# Designing a nanobody against a helix-turn-helix transcriptional regulator

The target, a helix-turn-helix transcriptional regulator from Peptostreptococcaceae: MINNQTLGDKIKSARKNKGLKQSELSNLLGIRNTTVSSWENNSSKPDINILELLCGILDVSPNFFFNTDNKENITIKELELIRKYRLLDNRGKDTINSLIDIQLSSSDNYFKE

The starting nanobody, numbered sequentially along its chain: QVQLVESGGGLVQPGGSLRLSCAASGFTFSDYAMNWYRQVPGQGLEWVTSIAVDGNLYYADSVKGRFTVSRDNPKSTVSLQMNSLKPEDTGVYYCMAISDGERIELHWGQGTQVTVSS

The predicted pose of the binder on its target:
Amino acid sequence: MINNQTLGDKIKSARKNKGLKQSELSNLLGIRNTTVSSWENNSSKPDINILELLCGILDVSPNFFFNTDNKENITIKELELIRKYRLLDNRGKDTINSLIDIQLSSSDNYFKE
Amino acid sequence: QVQLVESGGGLVQPGGSLRLSCAASGFTFSDYAMNWYRQVPGQGLEWVTSIAVDGNLYYADSVKGRFTVSRDNPKSTVSLQMNSLKPEDTGVYYCMAISDGERIELHWGQGTQVTVSS
Repeated sequence: MINNQTLGDKIKSARKNKGLKQSELSNLLGIRNTTVSSWENNSSKPDINILELLCGILDVSPNFFFNTDNKENITIKELELIRKYRLLDNRGKDTINSLIDIQLSSSDNYFKE
Repeated sequence: QVQLVESGGGLVQPGGSLRLSCAASGFTFSDYAMNWYRQVPGQGLEWVTSIAVDGNLYYADSVKGRFTVSRDNPKSTVSLQMNSLKPEDTGVYYCMAISDGERIELHWGQGTQVTVSS
């Protein structure tokens, strides 16, 4: 448990990699420095909408924050798709899954990444 | 009711200029930081520029020296002057307002299309 790769640690690391002080990140977002400090020290968590902004501002993929090992980057657009998918009921999810399967089965060229 | 309405988008040749405007209503404009984001279809949302409540200006590296953001608090507007436009600047440009009160509040505009093409 020496692993200290918390979400706050990752936010701090990304901020420092962009050369930003906490005060500069808070000013850029339009929020209090204490809010950014509370994220970085793990007293609070930014919600998903703020994490989407942080990805854009700090130039990191969502995988950076979620510690995904799969070598696949999840883009901000893909995160939004997942958020919308989660709002669907079971029939809606089944419908979307079926449409995806149909599109994949009808293509001469699928997946390159 | 909160509204952000972008305008000023259009088709322009490479090297040209456009000025975008975002008119805000329904909230205390001076309490919000104002941001411009852009999105190319099939790609993620890209941060372009911010102007903080205190007036500090921040720019993405890809637009520094070419774009200038400003705000007019009495008129509740934010503007983006875009010069020396390139095809990679093409996208839908969104105005976004954010403030940190008891909860973080953010509001998005509907977007205005900018197309840089010969």

Every structure and binding change here is a computational prediction rather than a measurement.

## Step 1: A33I and L106F

How does binding shift, if at all, with A33I in CDR1 and L106F in CDR3?

Result: It is predicted to shift downward. Both replacements add hydrophobic bulk, but neither the starting design nor the variant docks convincingly, so contacts cannot explain the decline. The start remains the working design.

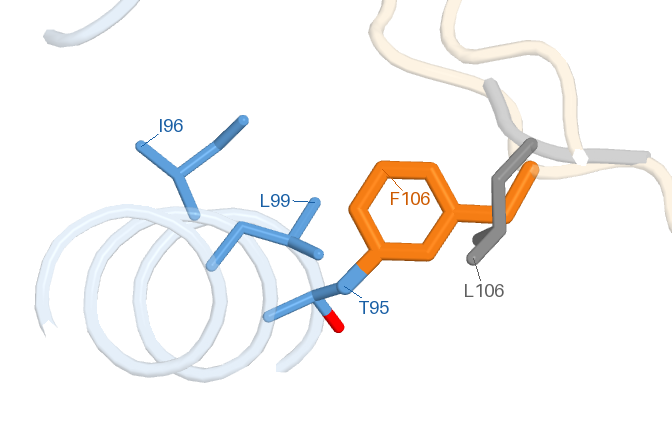
L106F near target T95, I96 and L99, with the old binder overlaid on the new pose (old side chain gray, new orange, target residues blue). Dashes in these pictures mark polar contacts in a single prediction; the text follows the consensus of the predictions, so the two can differ.

## Step 2: S50Y and S99I

Do S50Y in CDR2 and S99I in CDR3 make the binder less effective?

Result: Yes, less effective in the model. Two small polar residues give way to larger, greasier ones, and there is still no reliable pose to interpret. Neither is kept.

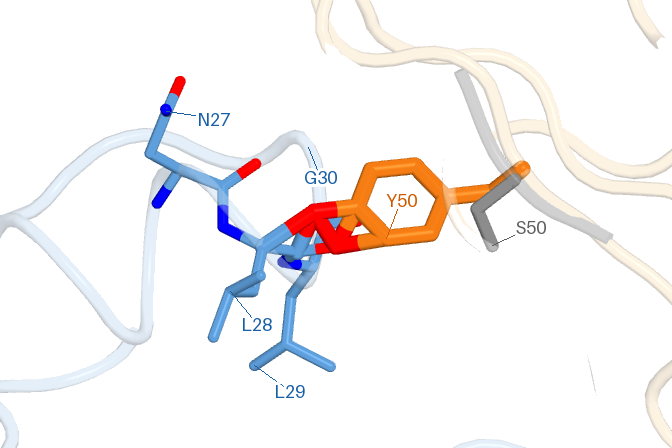
S50Y near target N27 to G30, with the old binder overlaid on the new pose.

## Step 3: S50T and A52Q

Does the binder lose or gain affinity with S50T and A52Q, both in CDR2?

Result: It gains predicted affinity, and this becomes the working design. A credible pose appears. Binder T50 rests against target L28 and hydrogen-bonds to its backbone, while binder Q52 does the same with target N27. Exposed backbone plausibly suits these polar side chains, though their contributions cannot be separated.

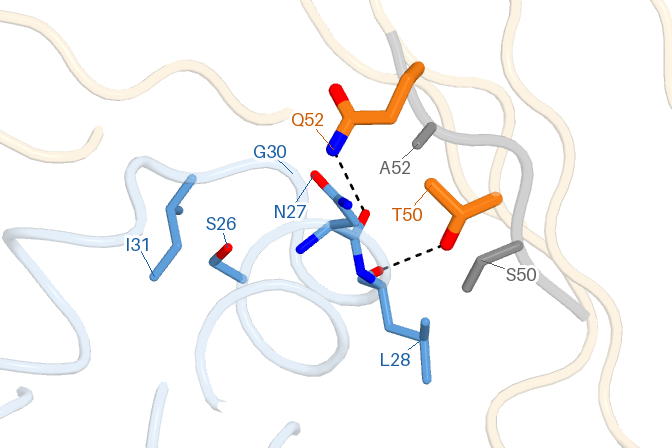
S50T and A52Q beside target S26, N27 and L28.

## Step 4: N35R and I104L

What would you expect from N35R in CDR1 and I104L in CDR3?

Result: Probably much weaker binding, so both are dropped. Binder N35 had bonded to the target's L28 backbone, and binder I104 had nestled against target I31, W39 and I50. The pose now becomes uncertain. Arginine may be too long, or leucine the wrong shape.

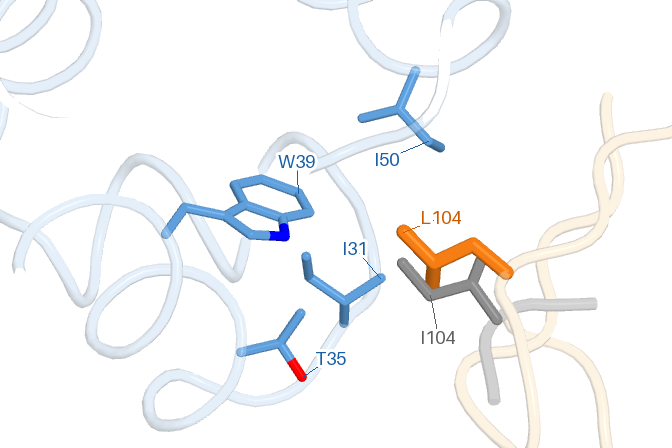
I104L beside target I31, T35, W39 and I50.

## Step 5: Y58W and D100L

Which way does binding move with Y58W in CDR2 and D100L in CDR3?

Result: Sharply downward, by prediction, and the pair is discarded. In the working design, Y58 lies against target N27 and L28, hydrogen-bonding to N27. Binder D100 forms a salt bridge with target R32 and hydrogen-bonds to its backbone and to T35. Leucine's side chain can form none of these bonds, which may help explain why no dependable pose remains.

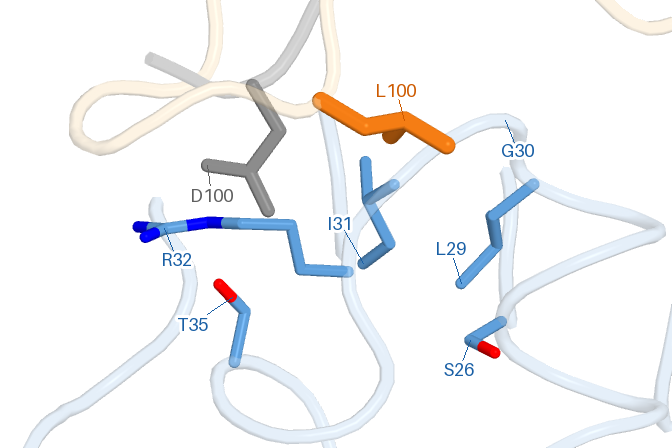
D100L near target I31, R32 and T35, overlaid on the earlier pose.

## Step 6: N35P and E105S

Is the binder less effective with N35P in CDR1 and E105S in CDR3?

Result: No, it is predicted to be far more effective, and both carry forward. Binder P35 gives up the bond to target L28 and only grazes L29. Position 105 makes no lasting contact either way.

The gains lie in the binder's framework. Y37 bonds to the target's L53 backbone and touches G56, and W47 forms a backbone-to-backbone bond with G56, although W108 leaves L53. The pair may let the framework settle more favorably.

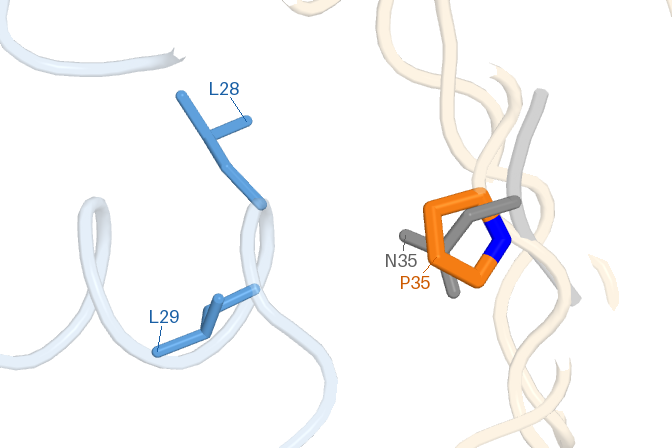
N35P beside target L28 and L29.

## Step 7: P35T and I98A

Is affinity lost or gained with P35T in CDR1 and I98A in CDR3?

Result: Much is lost in the model, so the working design stands. Binder I98 had covered target G30 and I31, which alanine is probably too short to do. Proline's rigidity goes too, and the pose is no longer trustworthy.

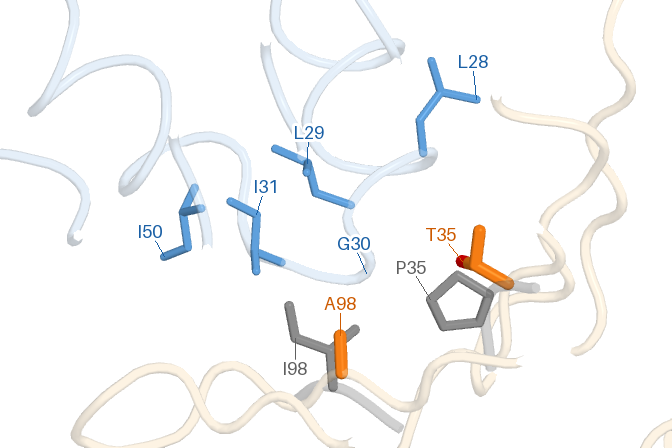
P35T and I98A near target L28 to I31.

## Step 8: T50S and V53Y

What should T50S and V53Y, both in CDR2, do to binding strength?

Result: Probably weaken it greatly, and neither is kept. Serine retains a hydroxyl but lacks the methyl that may help binder T50 fit against target L28. Binder V53 had no consistent contact to lose. With no settled pose, the cause stays open.

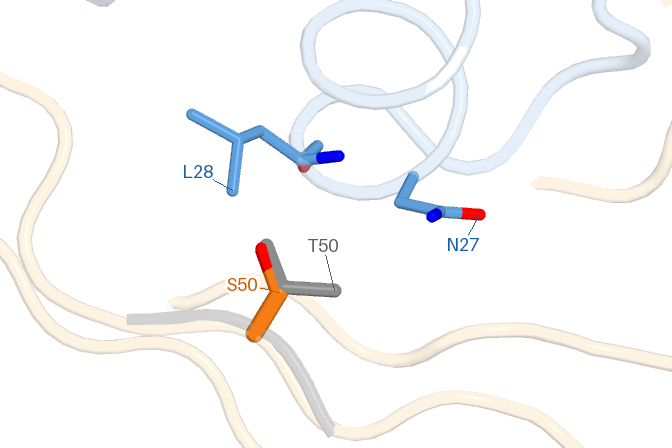
T50S near target N27 and L28, overlaid on the earlier pose.

## Step 9: I98D and D100R

How does binding respond to I98D and D100R, both in CDR3?

Result: Predicted binding falls steeply, and both are set aside. The variant has no convincing pose. One replacement puts a charge where the binder met hydrophobic target I31. The other swaps the acidic partner of target R32 for a positive group likely to repel it.

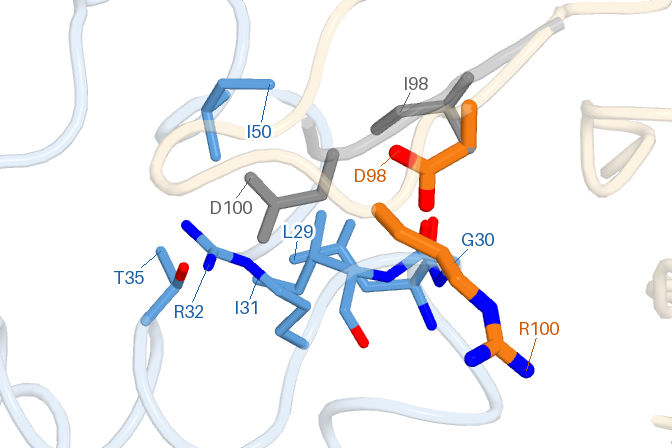
I98D and D100R near target G30, I31 and R32, overlaid on the earlier pose.

## Step 10: I98S and L106I

Do I98S and L106I, both in CDR3, reduce the binder's effectiveness?

Result: Yes, greatly, in the prediction, so both are rejected. Binder S98 bonds to the target's L29 backbone but no longer covers G30 and I31. Binder residue 106 moves from target L53 to I50. The framework contacts gained in step 6 vanish, and new ones from binder Q52 and W108 apparently cannot compensate.

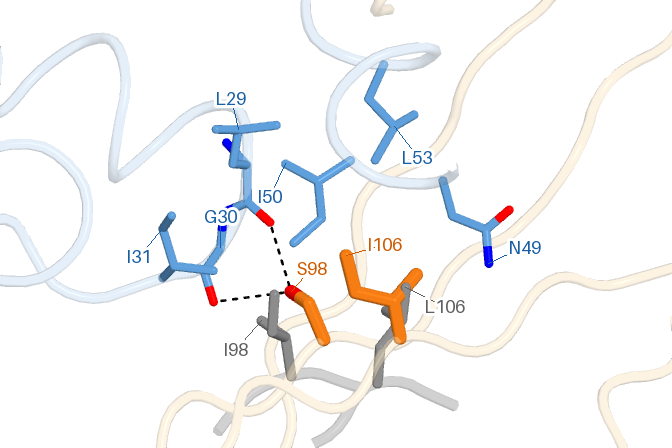
I98S and L106I among target L29, G30, I31, I50 and L53.

## Step 11: D100W and I104V

Do D100W and I104V, both in CDR3, cost affinity or add it?

Result: They cost a great deal of computed affinity and are dropped. No reliable pose emerges. Tryptophan cannot form the salt bridge to target R32, and the shorter valine may underfill the patch of target I31, W39 and I50.

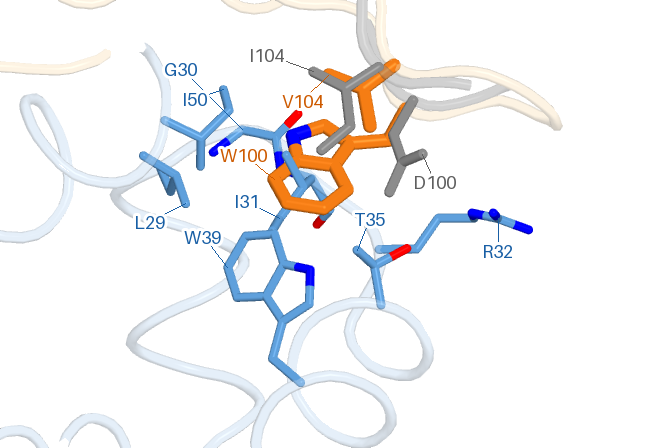
D100W and I104V near target I31, R32, W39 and I50, overlaid on the earlier pose.

## Step 12: T50S and D100E

What effect would you expect from T50S in CDR2 and D100E in CDR3?

Result: Probably far weaker binding, leaving the working design unchanged. Binder S50 still bonds to target L28 but stops packing against it. Binder E100 keeps the salt bridge, yet its backbone loses a bond to target R32. Binder I98 also leaves target G30, while L106 reaches target N49. Exact shape seems to matter even when chemistry is conserved.

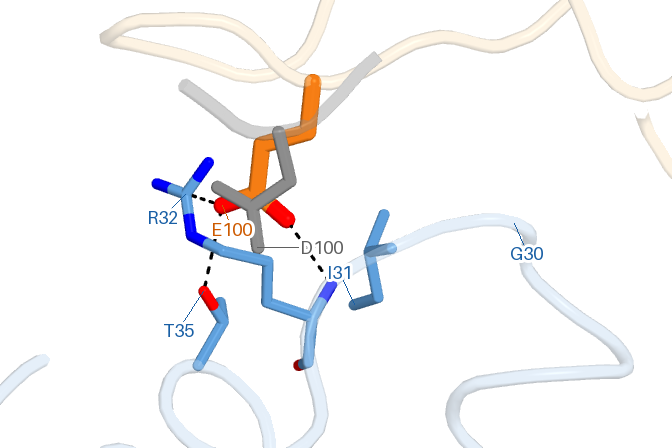
D100E beside target I31, R32 and T35.

## Step 13: Q52A and I98L

Where do Q52A in CDR2 and I98L in CDR3 take binding?

Result: Far downward in the model, and neither carries forward. The pose becomes doubtful. Alanine cannot reproduce binder Q52's bond to the target's N27 backbone, and leucine's different branching may fit target G30 and I31 less well.

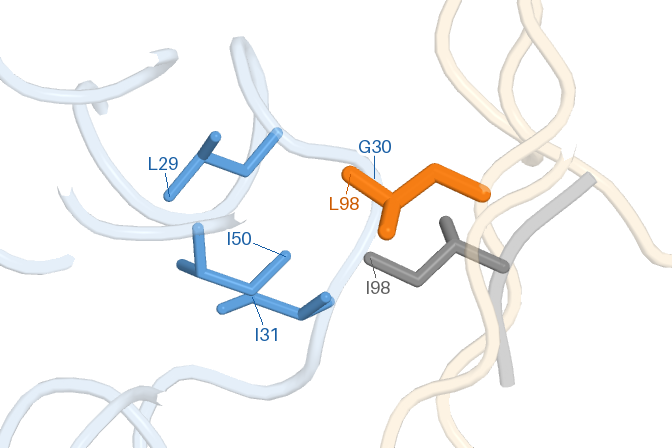
I98L near target L29, G30, I31 and I50.

## Step 14: Q52R and S99K

Do Q52R in CDR2 and S99K in CDR3 leave the binder less effective?

Result: No, it is predicted to be more effective, and becomes the working design. Where binder Q52 bonded only to the target's N27 backbone, R52 reaches the backbones of S26, N27 and I31 and lies against N27 and G30. Arginine's several hydrogen-bond donors suit the free carbonyls typical of a helix end.

Binder W47 adds a bond to target L28, and L106 meets N49, while I104 leaves target I31. Binder K99 makes no persistent contact, but an indirect contribution remains possible.

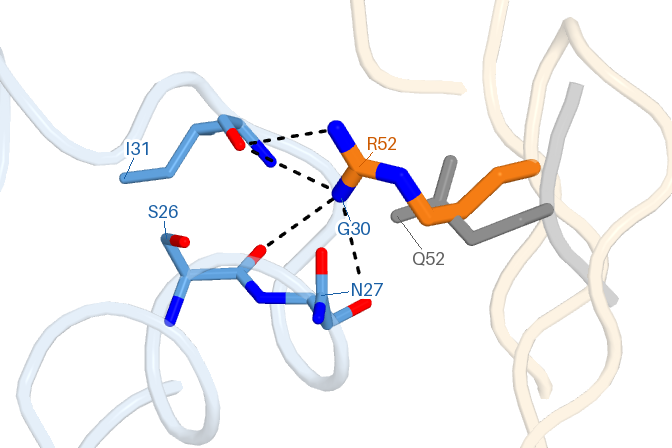
Q52R beside target S26, N27, G30 and I31.

## Step 15: Y58S and I98F

Does affinity rise or fall with Y58S in CDR2 and I98F in CDR3?

Result: Predicted affinity falls a long way, so both are discarded. Serine removes the ring that lay against target N27 and L28, while phenylalanine may crowd target G30 and I31. Without a credible pose, these remain guesses.

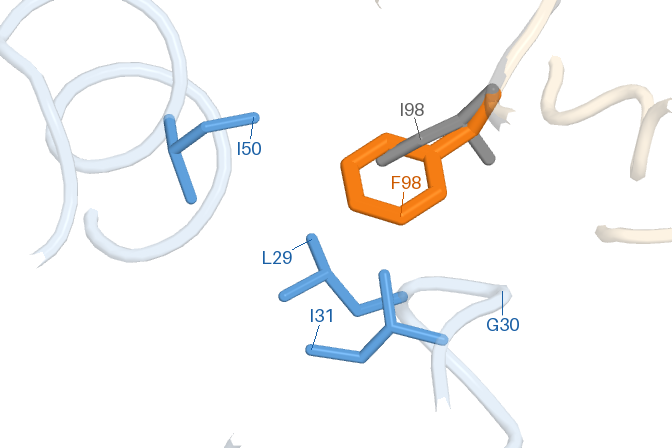
I98F near target G30 and I31, overlaid on the earlier pose.

## Step 16: R52H and I98Y

What are R52H in CDR2 and I98Y in CDR3 likely to do?

Result: Probably weaken binding severely, and the working design stays. The variant fails to dock convincingly. Histidine likely lacks arginine's reach across the target backbone, and tyrosine may be too bulky beside target G30 and I31.

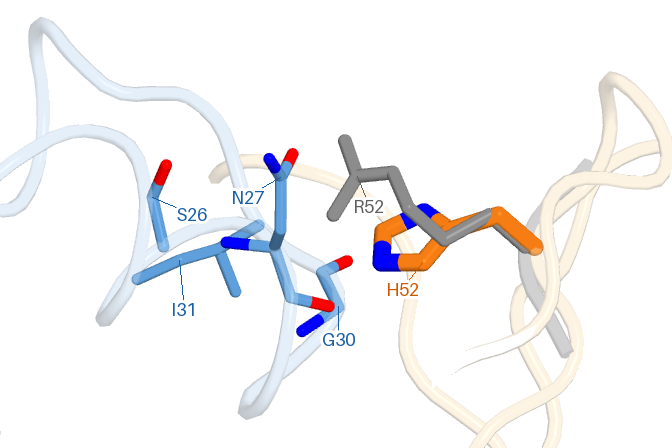
R52H near target S26, N27, G30 and I31, overlaid on the earlier pose.

## Step 17: Y58R and G101T

Does binding shift with Y58R in CDR2 and G101T in CDR3?

Result: It shifts downward in the model, so neither is kept. Binder R58 still touches target N27 and L28 but loses the hydrogen bond to N27. Binder T101 preserves glycine's backbone bond to target R32, though D100's backbone loses its own. Binder R52 gains a bond to N27 but releases target G30 and I31, while I104 regains I31. The losses seem to outweigh the gains.

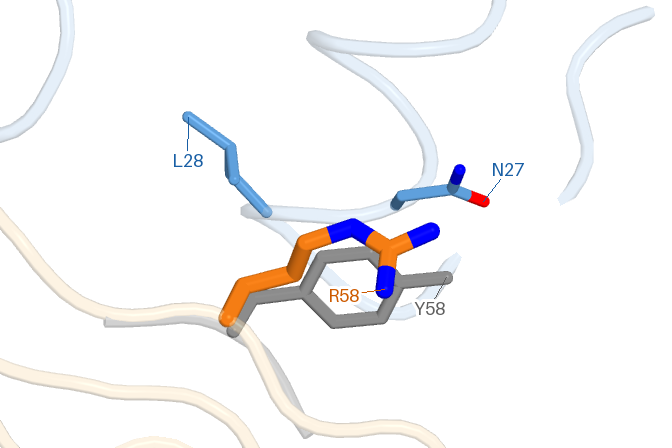
Y58R beside target N27 and L28.

## Step 18: R52K and Y58Q

Are R52K and Y58Q, both in CDR2, an impairment to the binder?

Result: Yes, a large predicted one, and both are dropped. Binder K52 keeps the charge but trades arginine's backbone network for a bond to target N27, suggesting that charge alone is insufficient. Binder Q58 touches target N27 and L28 without tyrosine's hydrogen bond. Binder T50's packing on L28 and D100's backbone bond to target R32 also disappear.

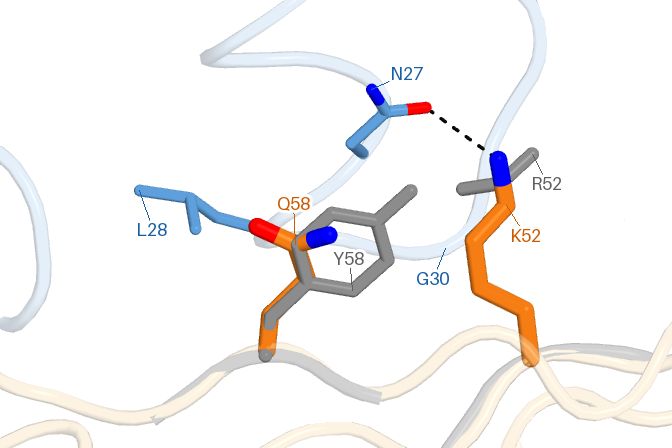
R52K and Y58Q near target N27, L28 and G30, with the old binder overlaid on the new pose.

## The overall design and what the target wants

The best design comes from step 14 and carries N35P, S50T, A52R, S99K and E105S. It has a confidently modelled interface and is predicted to bind far better than the start.

Its sequence: QVQLVESGGGLVQPGGSLRLSCAASGFTFSDYAMPWYRQVPGQGLEWVTTIRVDGNLYYADSVKGRFTVSRDNPKSTVSLQMNSLKPEDTGVYYCMAIKDGERISLHWGQGTQVTVSS

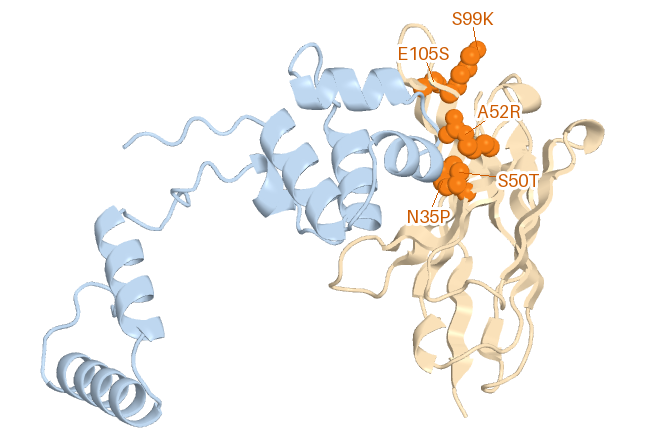
The final complex, with the target pale blue, the binder pale orange and side chains that differ from the start as orange spheres.

Along target S26 to I31, the predictions favor side chains that both pack and hydrogen-bond: threonine at binder position 50, arginine at 52 and tyrosine at 58. In CDR3, they favor isoleucine at 98 over target G30 and I31, and aspartate at 100 for target R32 and T35.

Binder I104 and L106 supply hydrophobic cover for target W39, I50 and L53. Framework Y37 and W47 hold target L53 to I57, with Y37's backbone-directed bond and the G56 contacts arriving alongside P35 and S105.

The predictions discourage resizing or reshaping I98, replacing D100, shortening R52 or removing the ring at 58. Even conservative swaps appear in variants that fare poorly. Because every step pairs two replacements, these preferences remain inferences about the individual positions.